The target is a bleomycin resistance protein from Mucilaginibacter.

Target sequence: MLTHINPKLPMRNKAATRDFYLKQLGFEQFGGDYEGYLMVQKDNIQIHFFEFAALDPKENYGQVYIRTDDIESWYNFVKDKNLNYNKLEHKPWMQTEFSILDPDNNLLTFGQDIA

Starting sequence of the 75-residue minibinder: QREERREEFLARFSSLYSLFVRERLRRNAESGDPEEVSEAAAAFEAAMARLMRRFDEDDDVGDDDFEELREFIFR

Co-folded model of the target and the binder:
């Protein structure tokens, strides 16, 4: 029985990633403070980061799809933080979605089922 | 078969849309020309709408159509 999955995404600068996820998105650091590695947690999800200082962000295709039961609150929160986001819209695949980029161009898409 | 074909079509759209959104947001952070960024978005959305309409009309939509749409992403 598989129990959990946590995405691992690249980061060029751990302090910048920590500030973005903790200070701007309201995540919490999970676990210890390890060199070259960061684990963040919000509600029931975790995202892990490995250091890759030489990453070309234009070539980073890292992404996660984050499901939420209250996408309007997350959308308004992101707007209030003046983050780089796209418009919240209904999609033909029966999701309401918006997306943001983190400091290394990892794509975070937030989605909620259209009832 | 029709339901399976529709699911495949939407999966391919969703994949291309993820690439489009990434490129859009990347350029928004780097470009000082919001009108150019807006025009590219409008062109992509129009192309998407045309392809969706062709699929709804049970037209033959294949790899060439999706490749054409993919090319809009990086213009």
């Amino acid at each position: 029985m598989l129990t959990h999955i946590n995405p691992k995404l690249p980061m060029r600068n751990k302090a910048a990633t920590r500030d973005f996820y903790l200070k701007q998105l309201g995540f919490e650091q999970f676990g210890g403070d390890y060199e070259g590695y960061l684990m963040v947690q919000k509600d029931n999800i975790q995202i892990h980061f490995f250091e890759f200082a030489a990453l070309d962000p234009k070539e980073n295709y890292g992404q996660v799809y984050i499901r939420t039961d209250d996408i309007e609150s997350w959308y308004n929160f992101v707007k209030d933080k003046n983050l780089n986001y796209n418009k919240l819209e209904h999609k033909p695949w029966m999701q309401t979605e918006f997306s943001i980029l983190d400091p290394d161009n990892n794509l975070l898409t937030f989605g909620q089922d259209i009832a | 078969q029709r339901e399976e074909r529709r699911e495949e079509f939407l999966a391919r759209f969703s994949s291309l849309y993820s690439l489009f959104v990434r490129e859009r947001l990347r350029r928004n952070a780097e470009s000082g020309d919001p009108e150019e960024v807006s025009e590219a978005a409008a062109a992509f959305e129009a192309a998407m709408a045309r392809l969706m309409r062709r699929f709804d009309e049970d037209d033959d939509v294949g790899d060439d159509d999706f490749e054409e749409l993919r090319e809009f992403i990086f213009r």

All structures and binding outcomes described here are computed predictions, not measurements.

In the F13Y/Y17R mutant, the predicted interaction with the target is weakened relative to the starting design, which remains the parent sequence. Both positions lie in the binder's first helix, where F13 grazes target W93, and Y17 lies against target K91 and W93 while hydrogen bonding to K91. The mutant cannot be placed reliably on the target. Exchanging an aromatic ring for a positive charge beside a lysine is a plausible cause, although the two replacements are not tested separately.

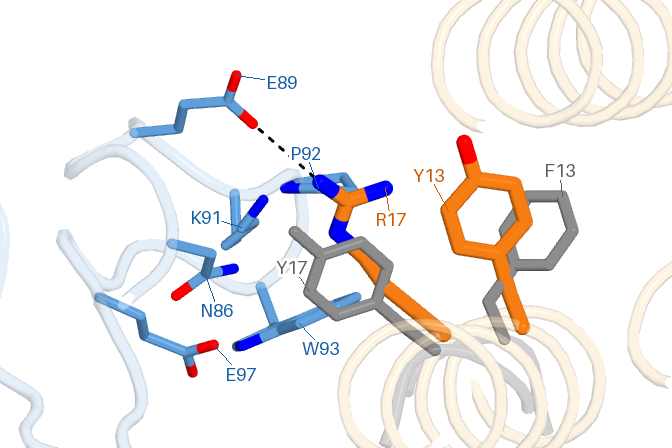
Y17R and F13Y near target K91, P92 and W93, with old side chains in gray, new ones in orange and target residues in blue. Here and below, any dashes link polar atoms that lie close in one sampled model; the text counts only contacts that most of the models share.

If the binder acquires V21A/L25A, the complex is expected to be far less stable. In the parent sequence, L25 of helix 1 nestles among target N84, Y85, N86, S99, I100 and L101, and its backbone hydrogen bonds to N84. One turn away, V21 lightly touches target N86, S99 and L107. With alanine at both positions, no well-defined binding mode emerges, suggesting that methyl groups are too small to cover this surface.

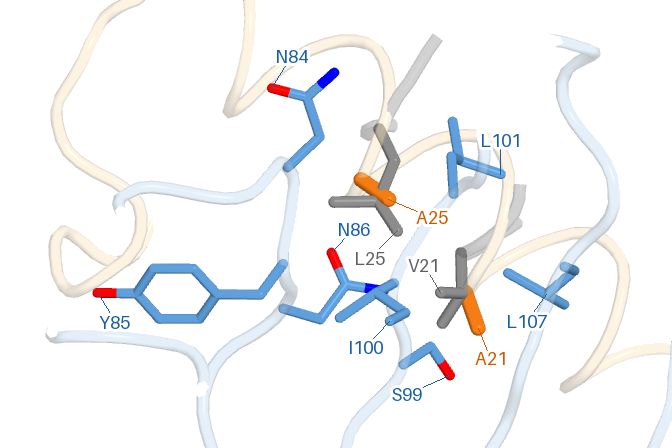
L25A and V21A beside target N84, Y85, N86, S99, L101 and L107.

The L25F/F74S mutant is predicted to bind much less tightly than the parent sequence. Its position on the target is uncertain, so no new contacts can be assigned. A rigid phenyl ring may fit poorly where the branched leucine sat. However, binder F74 in helix 3, which only brushes target Y61, could help support the binder's own fold, and its replacement by serine may also contribute.

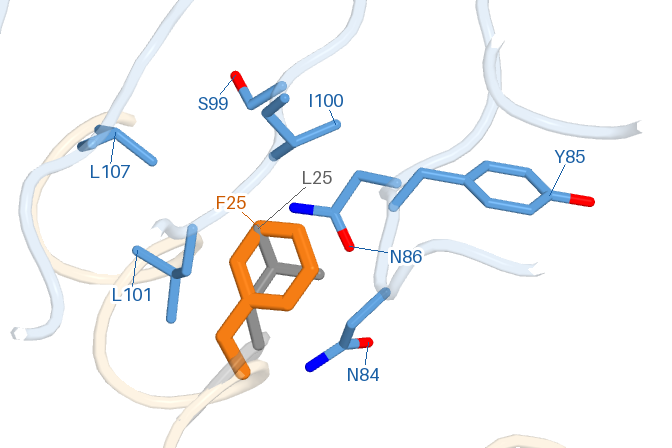
L25F among target N84, Y85, N86, S99, I100 and L101.

Introduced into the binder, L19W lowers the predicted affinity. L19, in helix 1, rests against target Y61, and tryptophan does the same. The larger ring system thus finds no additional partner, but the contacts do not explain why it fares worse. Leucine is retained.

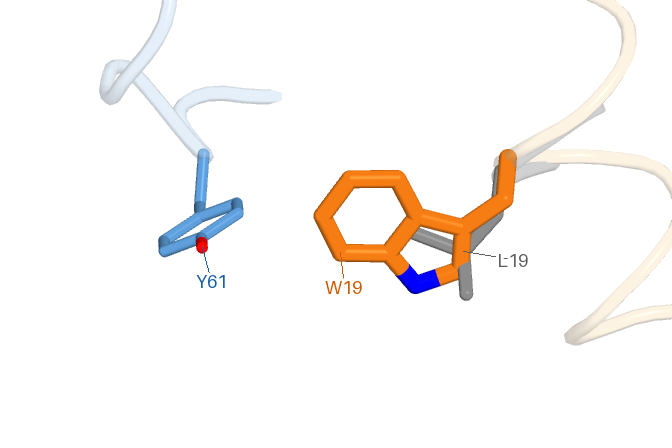
L19W next to target Y61.

Taken as a pair, F13Y/S14R appears to favor binding in the prediction, and this mutant becomes the parent sequence. Whereas F13 scarcely reached target W93, Y13 lies against both P92 and W93 of that loop. R14 keeps the W93 contact made by serine and adds a salt bridge to target E97. Further along helix 1, binder R22 gains a hydrogen bond to the backbone of target K58 and a contact with L107. Fuller coverage of the loop and the new charge pair may both help, and neither replacement can be credited alone.

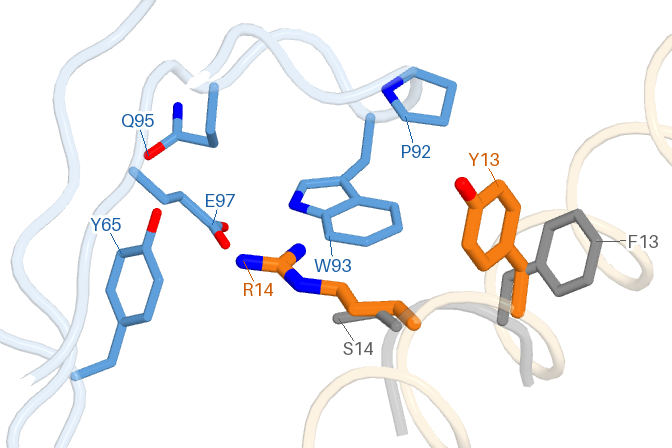
S14R and F13Y with target P92, W93 and E97.

In the L19F/L25K mutant, the modelled interaction is greatly weakened. The parent sequence sets L19 against target Y61 and L25 against the patch around Y85 and L101, whereas the mutant has no dependable bound arrangement. The cost of partly burying a charged lysine is one likely factor, with an unknown contribution from the ring at position 19.

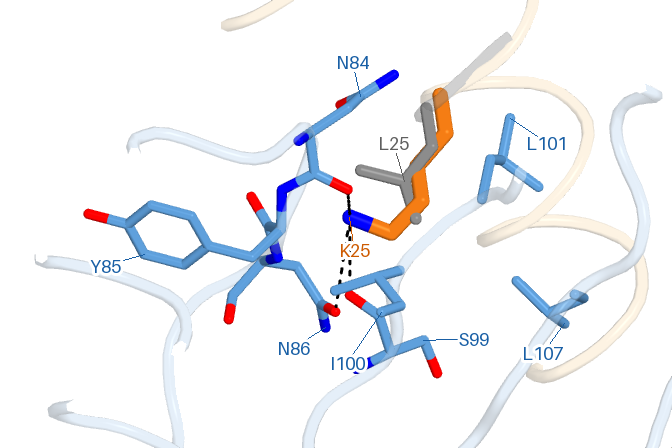
L25K beside target N84, Y85, S99, I100 and L101.

With Y17W in the binder, the complex is expected to be more stable, and the replacement is carried forward. In the parent sequence, Y17 hydrogen bonds to target N86 and K91. Tryptophan gives up these bonds, stays against K91 and W93, and forms a hydrogen bond to target E97. Meanwhile, binder R14 loses its salt bridge to E97, and the backbone of binder S18 gains a hydrogen bond to target Q63. The broader indole may cover the lysine chain and the neighboring tryptophan better than a phenol does.

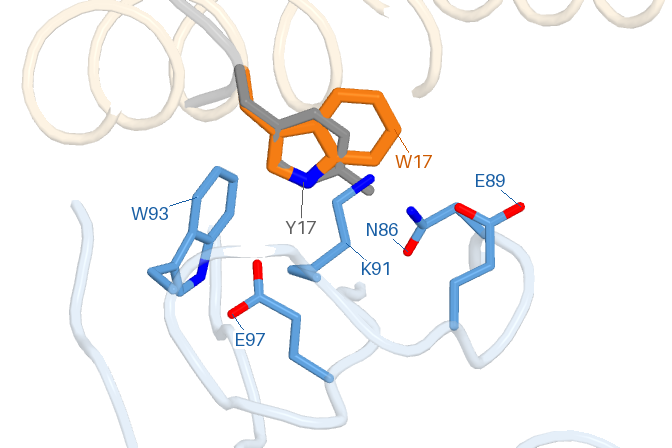
Y17W with target N86, K91, W93 and E97.

The R14Y mutant is predicted to bind far less tightly than this new parent sequence. Tyrosine contacts target W93 as arginine did, and binder N28 gains packing against target N84, but the hydrogen bonds from binder W17 to target E97 and from binder S18 to target Q63 disappear. A bulky ring at position 14 may therefore shift how the adjacent turn of the helix sits.

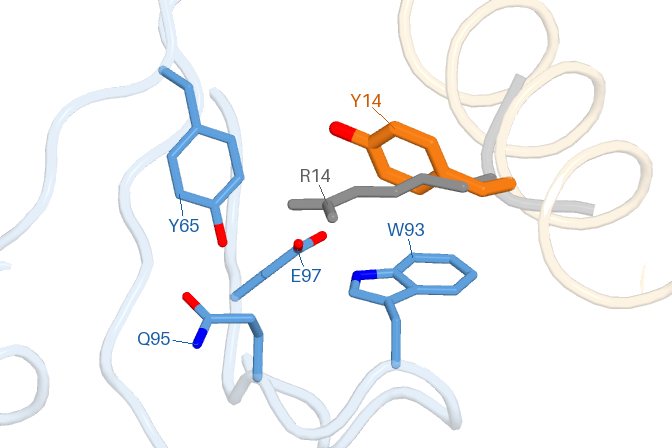
R14Y near target Y65, W93, Q95 and E97.

Placed in the binder, R14L compromises the computed affinity. Leucine preserves the contact with target W93, and no other interaction changes, so the contacts offer no direct explanation. Arginine's length, or its positive charge in the vicinity of target E97, may be useful even without a salt bridge.

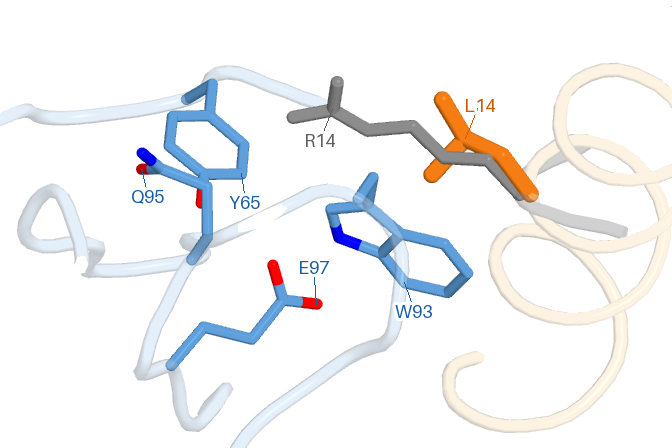
R14L near target Y65, W93, Q95 and E97.

Taken together, the replacements L25K/A29K appear to disfavor binding in the model. K25 occupies the leucine's site, also reaches target L107, and hydrogen bonds to the backbones of target N84, Y85 and S99. In helix 1, K29 replaces a faint alanine contact with target N84 by a hydrogen bond to N105. Against these gains, binder W17, S18 and N28 lose their hydrogen bonds to target E97, Q63 and N84, respectively. Lysine can evidently be accommodated at position 25, but the new bonds may not repay these losses and the cost of removing water from its charge.

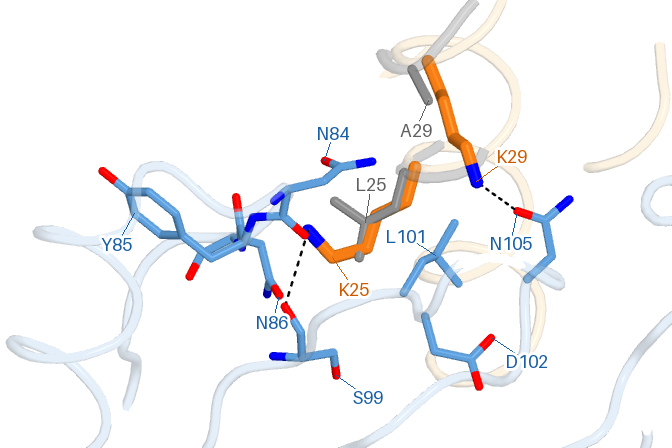
L25K and A29K with target N84, Y85, S99 and N105.

In the R14M/M52L mutant, the predicted interaction is weakened. Methionine lies against target W93 as arginine did, while binder position 52, in helix 2, makes no persistent target contact with either side chain. The result is consistent with a long but neutral chain being an incomplete substitute for arginine, although an effect of M52L within the binder cannot be excluded.

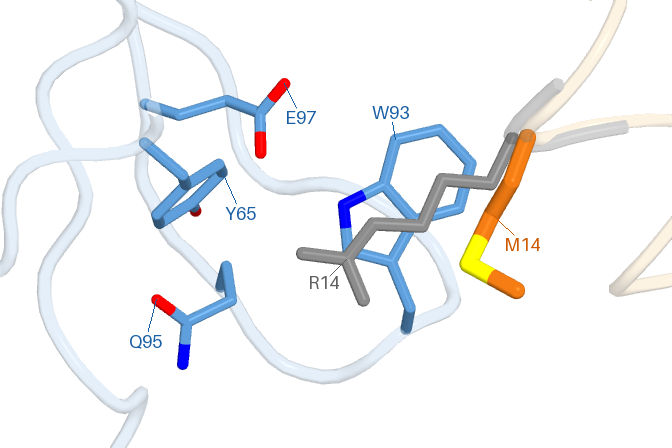
R14M beside target Y65, W93, Q95 and E97.

Should the binder acquire Y13F/A29W, the complex is expected to be less stable. Without its hydroxyl, residue 13 withdraws from target P92 and only skims W93. W29 makes fuller contact with target N84 than alanine did, and binder V21 settles against target N86 and L107, but binder W17 loses its hydrogen bond to target E97. The added packing near N84 may fail to compensate for a looser hold on the P92 and W93 loop.

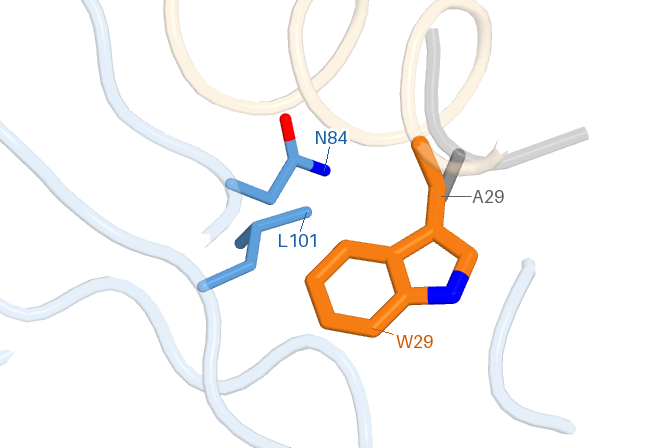
A29W next to target N84 and L101.

The Q1S/E45Q mutant is predicted to bind more tightly than the parent sequence and takes its place. E45, in helix 2, held a negative charge close to target E89. Glutamine is similar in size but neutral, and it hydrogen bonds to both target E89 and K91. Binder residue 1 has no lasting target contact before or after, so relief of repulsion at position 45 is the likelier explanation, though it is not isolated. The gain comes despite the loss of the hydrogen bond between binder W17 and target E97.

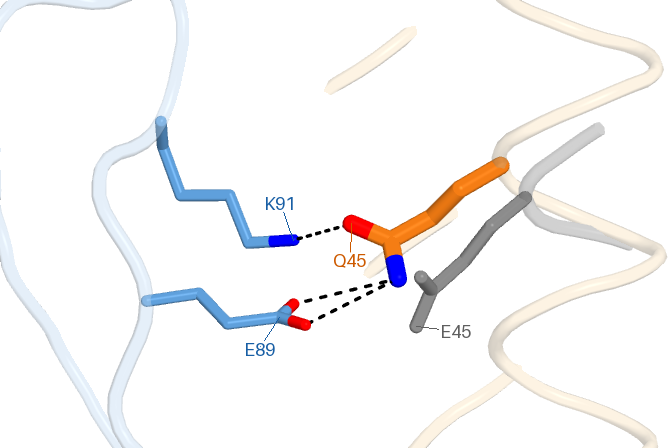
E45Q with target E89 and K91.

Introduced into the binder, R22F/E30D sharply reduces the predicted affinity. R22 donates hydrogen bonds to the backbones of target P57, K58 and N60 while lying against Y61 and L107. Phenylalanine contacts N60, Y61 and L107 but cannot supply those bonds. Also in helix 1, D30 loses the marginal contact that E30 had with target K58. Binder E23 gains a hydrogen bond to target Y61, and binder R26 bonds to the K58 and N60 backbones, while binder L19 leaves Y61. These rearrangements seem insufficient to replace the anchoring provided by R22.

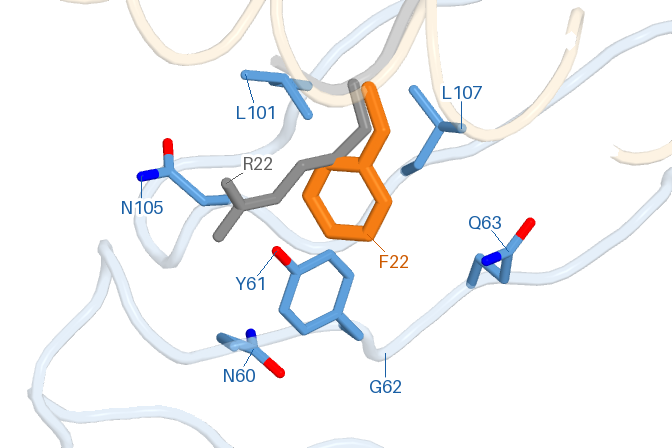
R22F among target N60, Y61 and L107.

On its own, R14T appears to disfavor binding in the prediction. Threonine still touches target W93, and binder V21 gains contacts with target N86 and S99, so no lost contact accounts for the result. As with the other neutral residues tried here, the absence of arginine's reach or charge may matter. Threonine's branched side chain is also generally less suited to a helix.

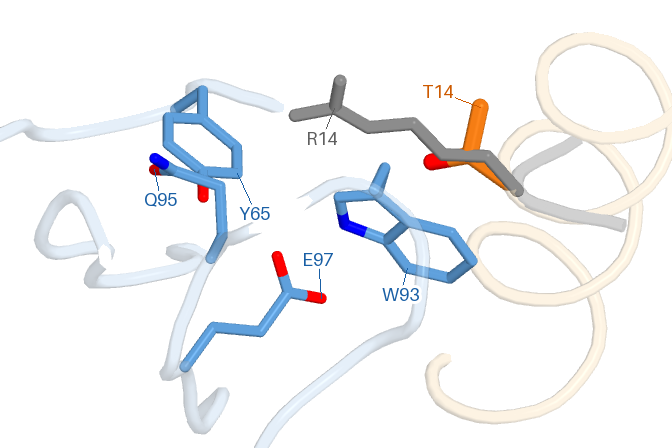
R14T near target Y65, W93, Q95 and E97.

In the L10Y/V21N mutant, the computed interaction is severely weakened. In the parent sequence, L10 of helix 1 rests on target P92, and V21 sits at the edge of target N86, S99 and L107. No trustworthy placement is obtained for the mutant. A polar amide may be poorly tolerated beside L107, or tyrosine may crowd the proline, and the two possibilities cannot be distinguished.

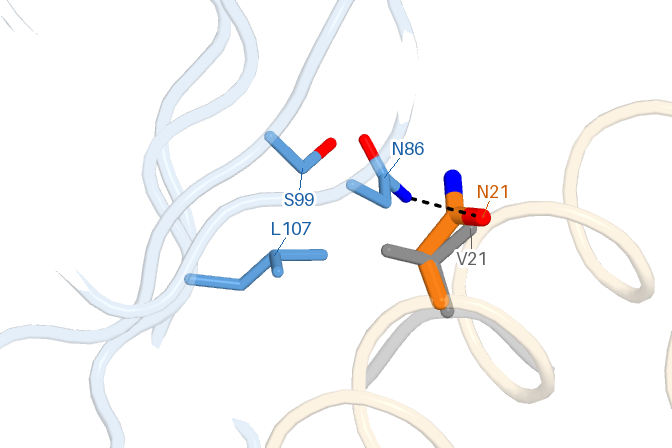
V21N beside target N86, S99 and L107.

Assuming the binder acquires W17R/R26I, the complex is predicted to be far less stable. R17 keeps contact with target K91 and W93 and forms a salt bridge to E89, but brings its positive charge close to K91. Binder residue 26, in helix 1, moves from target K58 to L101 and N105, and binder E30 gains a salt bridge to K58. Binder Y13 and R22 lose their packing on target P92 and L107, respectively, and Q45 loses its hydrogen bond to K91. Together with F13Y/Y17R, this suggests that position 17 needs an aromatic ring, although neither mutant tests arginine alone.

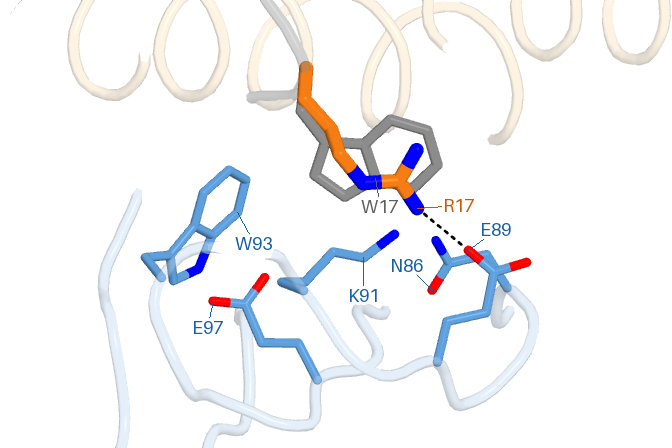
W17R with target E89, K91 and W93.

The L10W/A29N mutant is expected to bind less tightly than the parent sequence. Tryptophan sits on target P92 as leucine did, and N29 hydrogen bonds to target N84, which alanine hardly reached. The contacts do not account for the decline. Asparagine's low helix propensity or the bulk of tryptophan could be responsible.

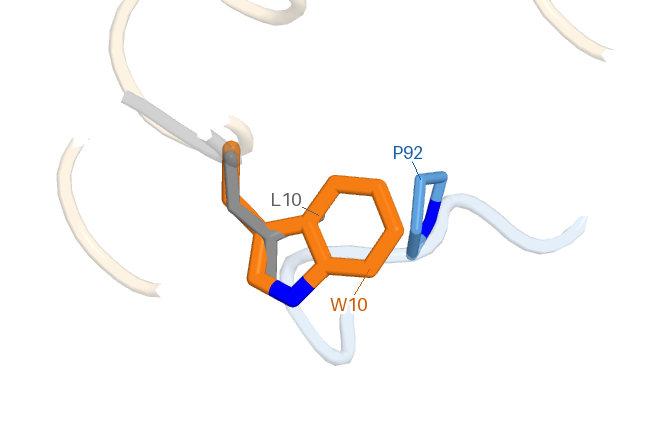
L10W next to target P92.

Introduced into the binder, L25Y greatly compromises the predicted affinity. The leucine's fit among target N84, Y85, N86, S99, I100 and L101 gives way to a complex with no reliable geometry. Because this replacement is made alone, the loss can be assigned to position 25. In agreement with L25F/F74S, the site seems unable to accept a large, rigid ring.

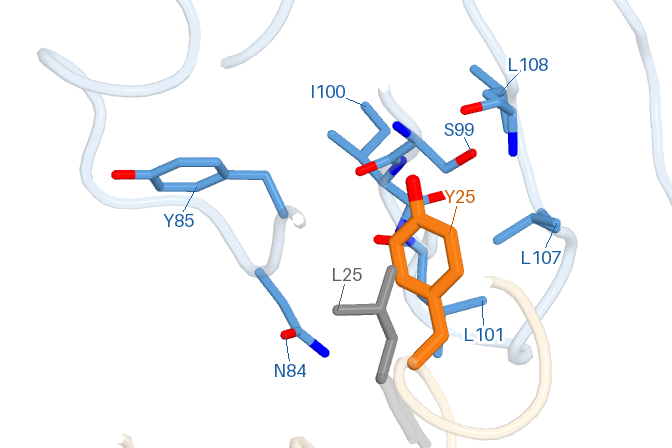
L25Y laid onto the pose of the parent sequence, beside target N84, Y85, S99, I100, L101 and L107.

The best design carries Q1S/F13Y/S14R/Y17W/E45Q. It is predicted to bind far better than the starting design, and its interface is modelled with confidence.

Final sequence: SREERREEFLARYRSLWSLFVRERLRRNAESGDPEEVSEAAAAFQAAMARLMRRFDEDDDVGDDDFEELREFIFR

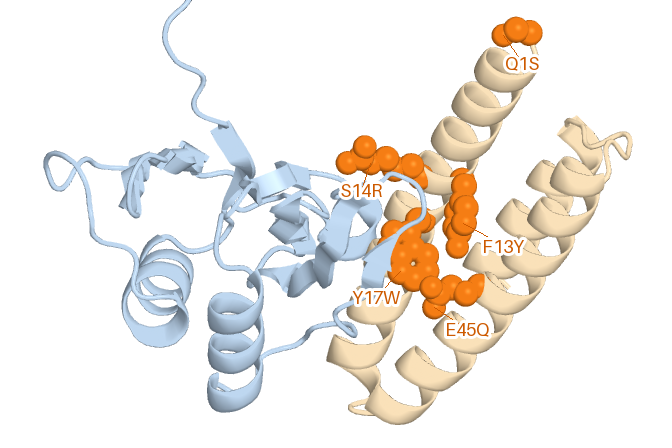
The whole final complex, with the target in pale blue, the binder in pale orange and the side chains that differ from the start as orange spheres.

The predictions favor a binder that engages this target mainly through one helix. They prefer leucine at binder position 25, against the patch around target Y85 and L101, with N28 hydrogen bonding to target N84 nearby. Arginine is favored at position 22, where it bonds to the backbone of target P57, K58 and N60, flanked by L19 on target Y61 and R26 on K58. Around target K91, P92 and W93, the preferred binder residues are leucine at 10, tyrosine at 13, arginine at 14 and tryptophan at 17. From helix 2, a neutral hydrogen-bonding side chain at position 45 appears to suit target E89 and K91. The preferences at positions 14, 17, 19 and 25 are supported by single replacements, whereas the others rest on paired replacements or contacts alone.

The predictions disfavor small, charged or aromatic residues at binder position 25, the neutral substitutes tried for R14, and larger rings at 19. With less certainty, they also argue against rings at 10 and 22, replacing V21 or A29, and placing like charges beside target E89 or K91. Several mutants gain hydrogen bonds or salt bridges and still fare worse, so a new contact should be weighed against the packing and bonds that it displaces.